Biochemist: The target is a PASTA domain-containing protein from Pseudomonas, possibly just one domain of it: MRKLRSIETVGLSVQEILSEFNERAGEFGVTEENLVSVNVTPPSNPIKILDGDKTKDARVQVTIIYWSDR

The starting binder is a nanobody: QVQLQESGGGLVQPGGSLRLSCAASGFTFSDAAMSWVRQAPGEGREWVSSITTGSRIIYYADSVKGRFTIARDNVKNTLYLLMDSLKSDDTAVYYCARRDKVSKELSWGQGTQVTVSS

Modelled complex:
């Protein structure tokens, strides 16, 4: 029985996050057939990322909701 | 030759914390996106978290978001997973994984056992 699952992704730009996700979607088990939604919000938790050699707070969160066999 | 060696696992009570480490060699660590994957007994592998080169983008599975923190240290060639608020469902062998950008093949370490039990 399939379940709704999600992947939380954080970074500085939605475009960069989506571009990287498109390259790696198979690693997560997300396909066009099982995708439910892509939601953009501020991060729900403070998460540090790097921009070059500078530490910054992530500015955006992209949450991907999908049907999963797990 | 790519080598990944996980450590830091152990027996911990629910609500406890652990820090996993993965020592990497045989490739340019700073150029690789890295992942943590886990496998509970009798189950398939479950992706846990990933971090891109340069640590610009971080991914978490819903089962661990807000409790686990992935980090990397490119000076020490080490990947970390900081696990807080551990639950019995987190019991698994945890693997450090590296994806070859060309072949898309994953390389794994030997794993480190995490057991969450009261």
């Amino acid at each position: 029985m399939r379940k709704l699952r999600s992947i939380e992704t954080v970074g500085l730009s939605v475009q960069e996050i989506l571009s990287e996700f498109n390259e790696r979607a198979g690693e997560f088990g997300v396909t066009e057939e099982n995708l439910v939604s892509v939601n953009v919000t501020p991060p729900s938790n403070p998460i540090k990322i790097l921009d070059g050699d500078k530490t910054k707070d992530a500015r955006v969160q992209v949450t991907i909701i999908y049907w999963s066999d797990r | 030759q790519v080598q990944l060696q996980e450590s830091g696992g152990g027996l911990v009570q629910p609500g406890g914390s652990l820090r996993l480490s993965c020592a990497a060699s045989g490739f340019t660590f700073s150029d690789a996106a890295m992942s943590w994957v886990r496998q509970a007994p009798g189950e398939g592998r479950e992706w846990v978290s990933s971090i891109t080169t340069g640590s610009r983008i971080i991914y978490y599975a819903d089962s661990v978001k807000g409790r686990f923190t992935i980090a990397r240290d490119n000076v020490k060639n080490t990947l970390y997973l900081l696990m807080d608020s551990l639950k019995s469902d987190d019991t698994a062998v945890y693997y450090c994984a590296r994806r070859d950008k060309v072949s898309k093949e994953l390389s794994w370490g030997q794993g480190t056992q995490v057991t969450v039990s009261s």

Where do they meet?

Structural biologist: The structures and binding changes here are all computed predictions, not observations. Numbering runs sequentially along each chain, without an antibody scheme. The binder's CDR2 and adjoining framework pair with target strands, through backbone hydrogen bonds from I58, Y60 and D62 to the target's V10, E8 and S6. Alongside lies a target helix bearing E16, I17, E20, F21, E23 and R24, followed by a loop with E27 and F28.

Biochemist: The binder's T53, in CDR2, has no stable target contact. How's binding affected by T53→I?

Structural biologist: It isn't, really, in the prediction. Isoleucine finds no lasting partner either. Elsewhere, the binder's K104 gains a salt bridge to target E23, while its R99 nears the like-charged target R24. Threonine stays.

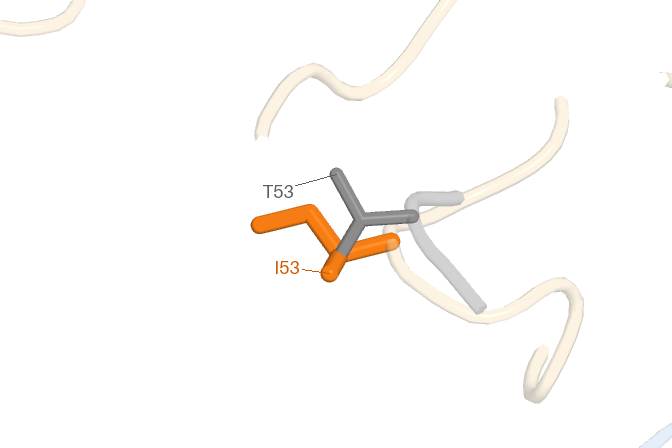
T53→I, with the old side chain gray and the new one orange; target residues, blue in other close-ups, are too distant to appear. Throughout, dashed lines are the polar contacts of just the one model drawn; the text follows the consensus of the predictions, so the two can differ.

Biochemist: In CDR3, R99 rests against target E27 and forms a salt bridge with it. How does R99→N alter target recognition?

Structural biologist: Predicted recognition is essentially unchanged. Asparagine hydrogen-bonds to E27, so a neutral polar partner may suffice. The working design keeps arginine.

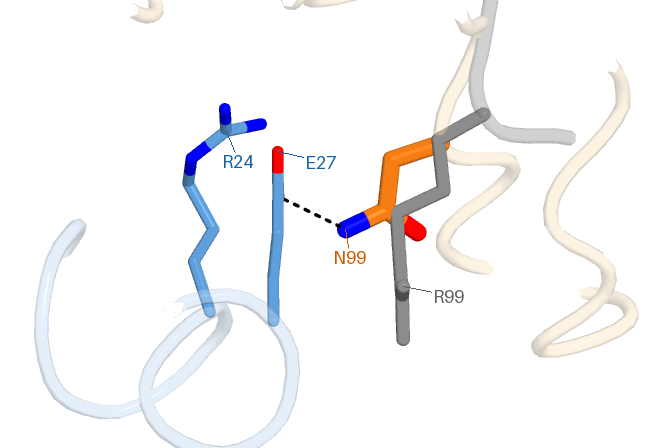
R99→N beside target R24 and E27.

Biochemist: CDR2's I57 lies against E16, I17 and E20 on the target helix. Tell me whether I57→N affects binding.

Structural biologist: It seems to: predicted binding weakens. This variant can't be placed reliably, so its contacts are unknown, but a polar amide may be a poor replacement for hydrocarbon against the helix.

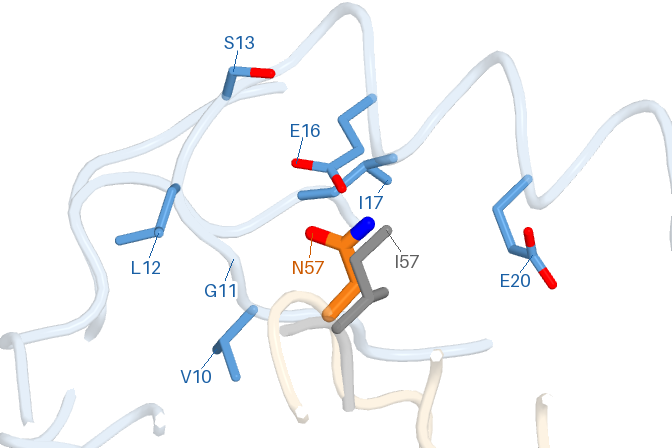
I57→N with nearby target residues, including E16, I17 and E20.

Biochemist: Y59, also in CDR2, touches target T9 and F28. What happens when the binder carries Y59→F?

Structural biologist: Binding is predicted to improve, and F59 enters the working design. The ring keeps those neighbours and adds target I7, E20 and F21. Shedding the hydroxyl probably lets it settle into this largely hydrophobic patch between strand and helix. Binder K104 also gains a salt bridge to target E23.

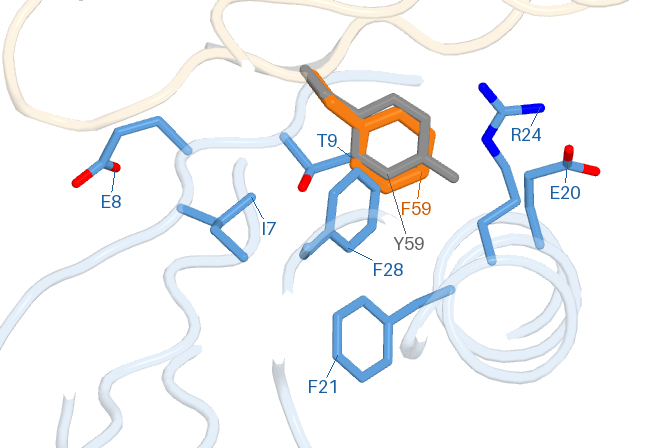
Y59→F among target I7, T9, E20, F21 and F28.

Biochemist: Back to the binder's I57, against target E16, I17 and E20. How's binding affected by I57→H?

Structural biologist: Very negatively, by prediction. Histidine hydrogen-bonds to E16 and still touches E16 and I17, but loses E20. With asparagine also faring poorly, I infer that aliphatic packing matters more here than a polar bond.

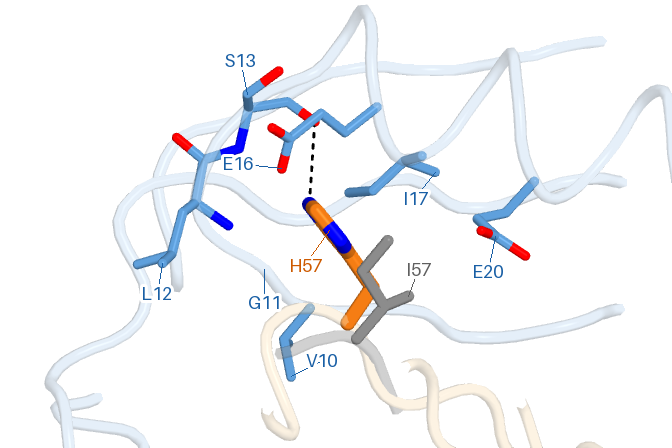
I57→H near target E16, I17 and E20.

Biochemist: CDR2's T52 sits against target E20. How does T52→Y alter recognition?

Structural biologist: Modelled recognition worsens sharply. No trustworthy arrangement of the complex emerges, so I can only suggest that tyrosine is too large to fit beside the helix.

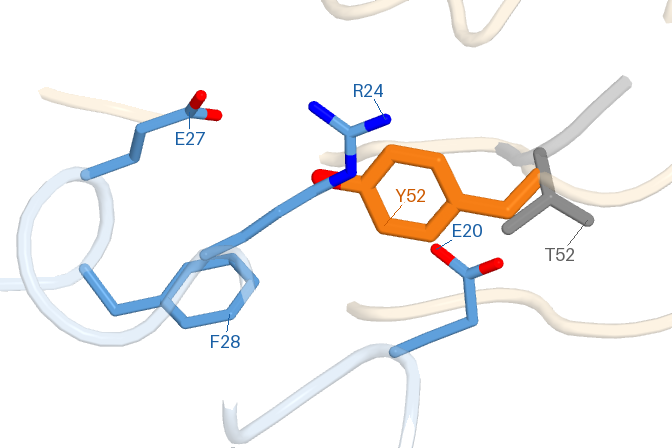
T52→Y with target E20, R24, E27 and F28.

Biochemist: S55 in CDR2 touches target L50, and their backbones share a hydrogen bond. Tell me whether S55→N affects binding.

Structural biologist: It appears to: computed binding weakens. Asparagine leaves L50 to touch and hydrogen-bond with target E16. That apparently doesn't repay the lost backbone pairing, so serine stays.

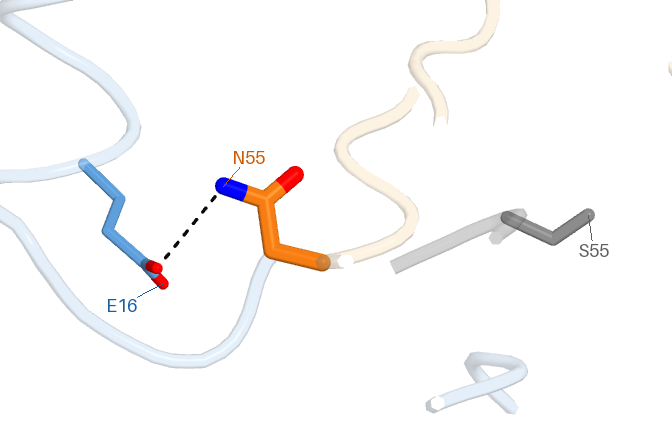
S55→N near target E16, with the old binder superimposed on the new pose.

Biochemist: The binder still has T52 against target E20. What happens with T52→H?

Structural biologist: Binding is expected to improve, and H52 joins F59 in the working design. Histidine only grazes target E16, E20 and R24, while binder I58 regains a contact with target I49 that the starting design had. The benefit may be indirect; histidine's own contacts don't explain it.

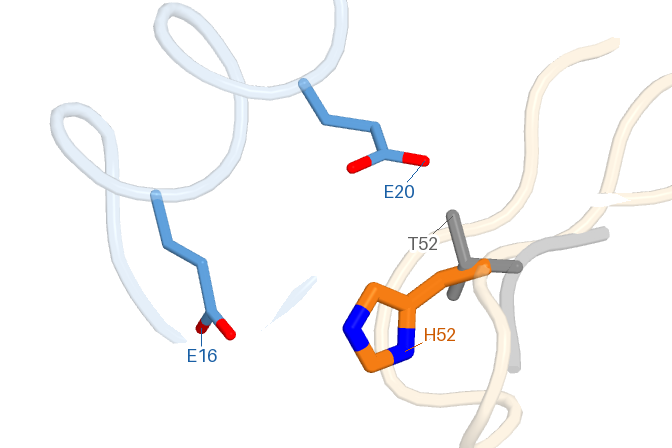
T52→H beside target E16 and E20.

Biochemist: The binder's F59 is surrounded by target I7, T9, E20, F21 and F28. How's binding affected by the reversal, F59→Y?

Structural biologist: Negatively, and the predicted loss is large. Tyrosine keeps every neighbour except F21. That fits the idea that its hydroxyl is costly to bury and keeps the ring from seating fully.

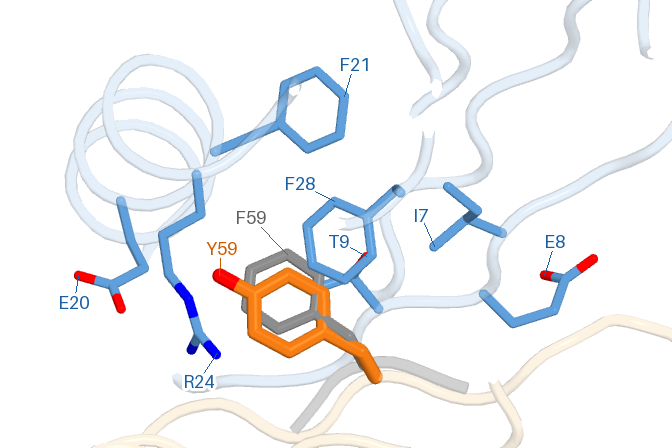
F59→Y among target I7, T9, E20, F21 and F28.

Biochemist: The binder's H52 just brushes target E16, E20 and R24. How does H52→S alter recognition?

Structural biologist: Recognition is about the same in the model. Serine rests against E20, and binder K65 loses a hydrogen bond to target S44. The histidine ring seems dispensable, though the working design retains it.

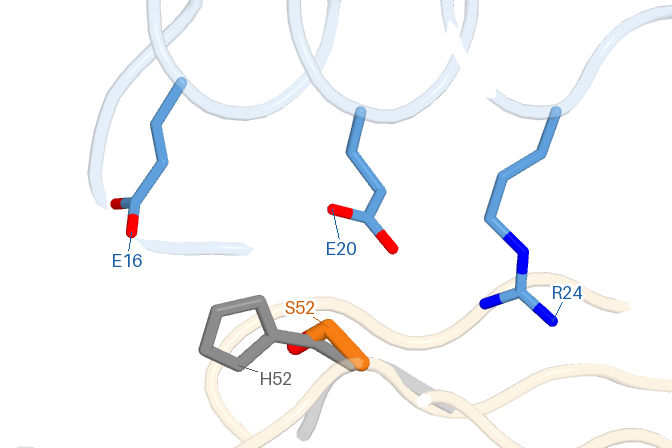
H52→S with target E16, E20 and R24.

Biochemist: The binder's T53 still lacks a steady partner. Tell me whether T53→I affects binding with H52 and F59 present.

Structural biologist: It seems to: predicted binding weakens greatly. Isoleucine now touches target E16 and E20. Binder H52 settles against target E20 and R24, and binder R56 against target D51, but binder S35 loses its hydrogen bond to R24. The added bulk may shift the loop unfavorably. A substitution tolerated in one background can be costly in another.

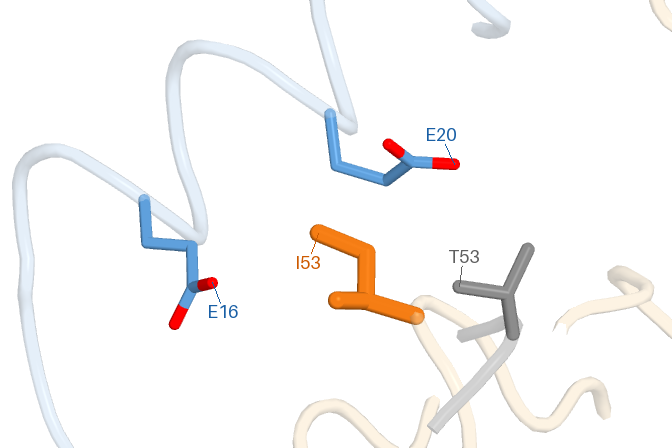
T53→I beside target E16 and E20.

Biochemist: The binder's R99 now hydrogen-bonds to the target's E23 backbone, besides its packing and salt bridge with E27. What happens with R99→N here?

Structural biologist: Computed binding stays about level. Asparagine touches and hydrogen-bonds to E27, and binder S50 gains a hydrogen bond to that glutamate too. Again the charge looks optional, but R99 remains.

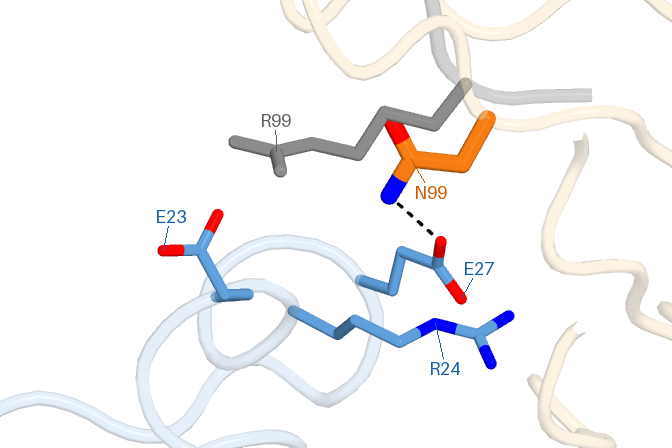
R99→N with target E23, R24 and E27.

Biochemist: Given binder H52's light contact with target E16, E20 and R24, how's binding affected by H52→R?

Structural biologist: Very negatively, the model says, even though arginine forms salt bridges with both glutamates and lies against E20. Binder R56 also gains packing against target D51. These contacts don't explain the loss. Since tyrosine also fares badly, while serine, threonine and histidine are accommodated, a size limit is plausible.

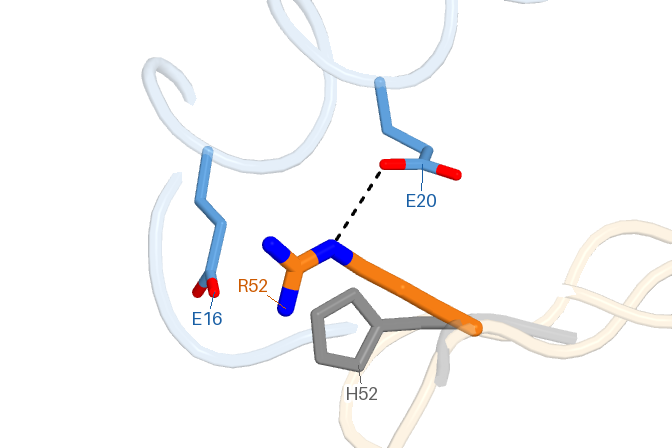
H52→R beside target E16 and E20.

Biochemist: In CDR1, M34 hydrogen-bonds through its backbone to target R24. How does M34→W alter recognition?

Structural biologist: Predicted recognition worsens. Tryptophan makes no persistent target contact, although binder H52 gains packing and a hydrogen bond with target E20. This side chain usually points into a nanobody's core, so a bulky ring may displace the backbone that meets R24.

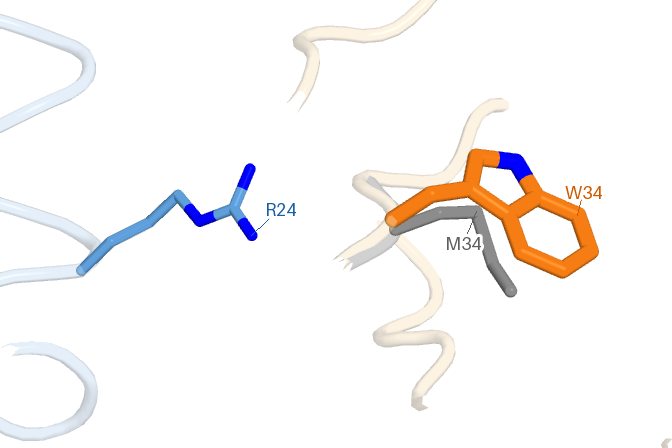
M34→W near target R24.

Biochemist: Return to the binder's F59, among target I7, T9, E20, F21 and F28. Tell me whether F59→N affects binding.

Structural biologist: It seems to: modelled binding falls steeply. Asparagine keeps only T9, adding a hydrogen bond to it. Binder H52 gains a hydrogen bond to target E20, but binder I58 loses target I49, and binder R99 approaches the positive target R24. A small amide probably leaves the hydrophobic patch unfilled.

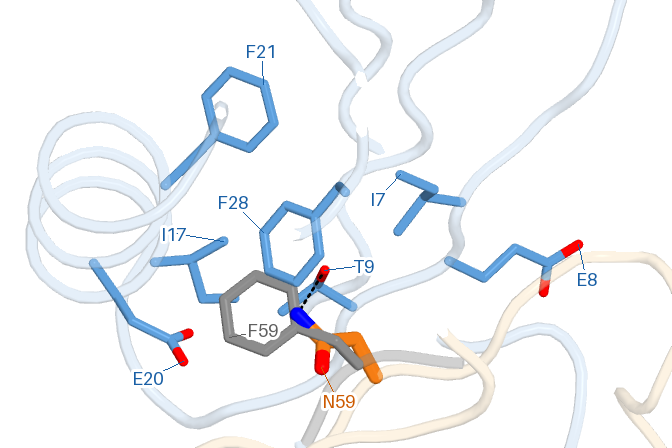
F59→N among target I7, T9, I17, E20, F21 and F28.

Biochemist: CDR1's A33 touches target R24. What happens when the binder carries A33→Q?

Structural biologist: Binding is predicted to improve, and the working design takes Q33. Glutamine keeps the R24 contact and hydrogen-bonds to target E23, probably helped by its longer reach. At target E27, binder S50 gains a hydrogen bond while binder R99 loses its salt bridge.

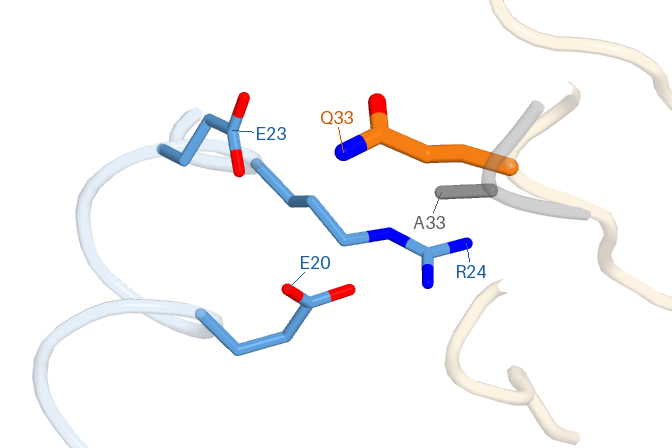
A33→Q with target E20, E23 and R24.

Biochemist: Which design comes out best overall?

Structural biologist: The one combining A33→Q, T52→H and Y59→F. Its interface is confidently modelled, and its predicted binding is far better than the starting nanobody's. Its sequence is: QVQLQESGGGLVQPGGSLRLSCAASGFTFSDAQMSWVRQAPGEGREWVSSIHTGSRIIFYADSVKGRFTIARDNVKNTLYLLMDSLKSDDTAVYYCARRDKVSKELSWGQGTQVTVSS

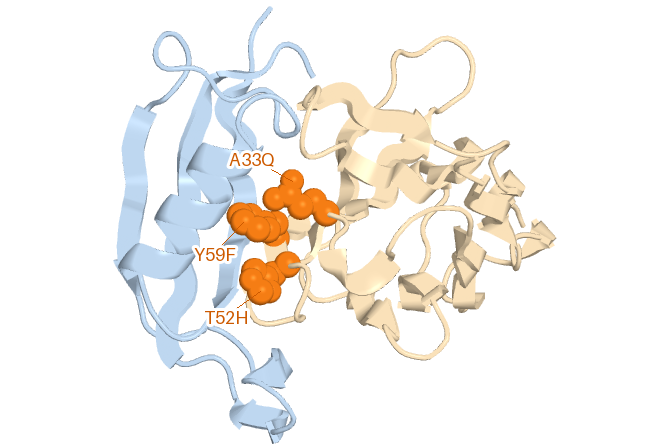
The final complex, with the target pale blue, the binder pale orange and the side chains that differ from the start as orange spheres.

Biochemist: So what does this target want from a binder?

Structural biologist: The predictions favor backbone pairing with the target's strands through binder S55, I58, Y60 and D62, supported by hydrophobic side chains: aliphatic I57 against the helix and F59, without a hydroxyl, between helix and strand.

Around these, they favor polar partners. Binder Q33 reaches target E23, binder S35 and the M34 and I51 backbones hold target R24, and binder S35 and S50 meet target E27. Salt bridges join binder R56 to target E16 and D51, and binder E46 and D62 to target R5, though no substitution tests them. On the binder, histidine or serine suits position 52, and arginine or asparagine suits 99.

They disfavor polar replacements at binder positions 57 and 59, tyrosine or arginine at 52, asparagine at 55, tryptophan at 34, and isoleucine at 53 once H52 and F59 are present. In these predictions, an extra hydrogen bond or salt bridge doesn't appear to make up for a poorer fit.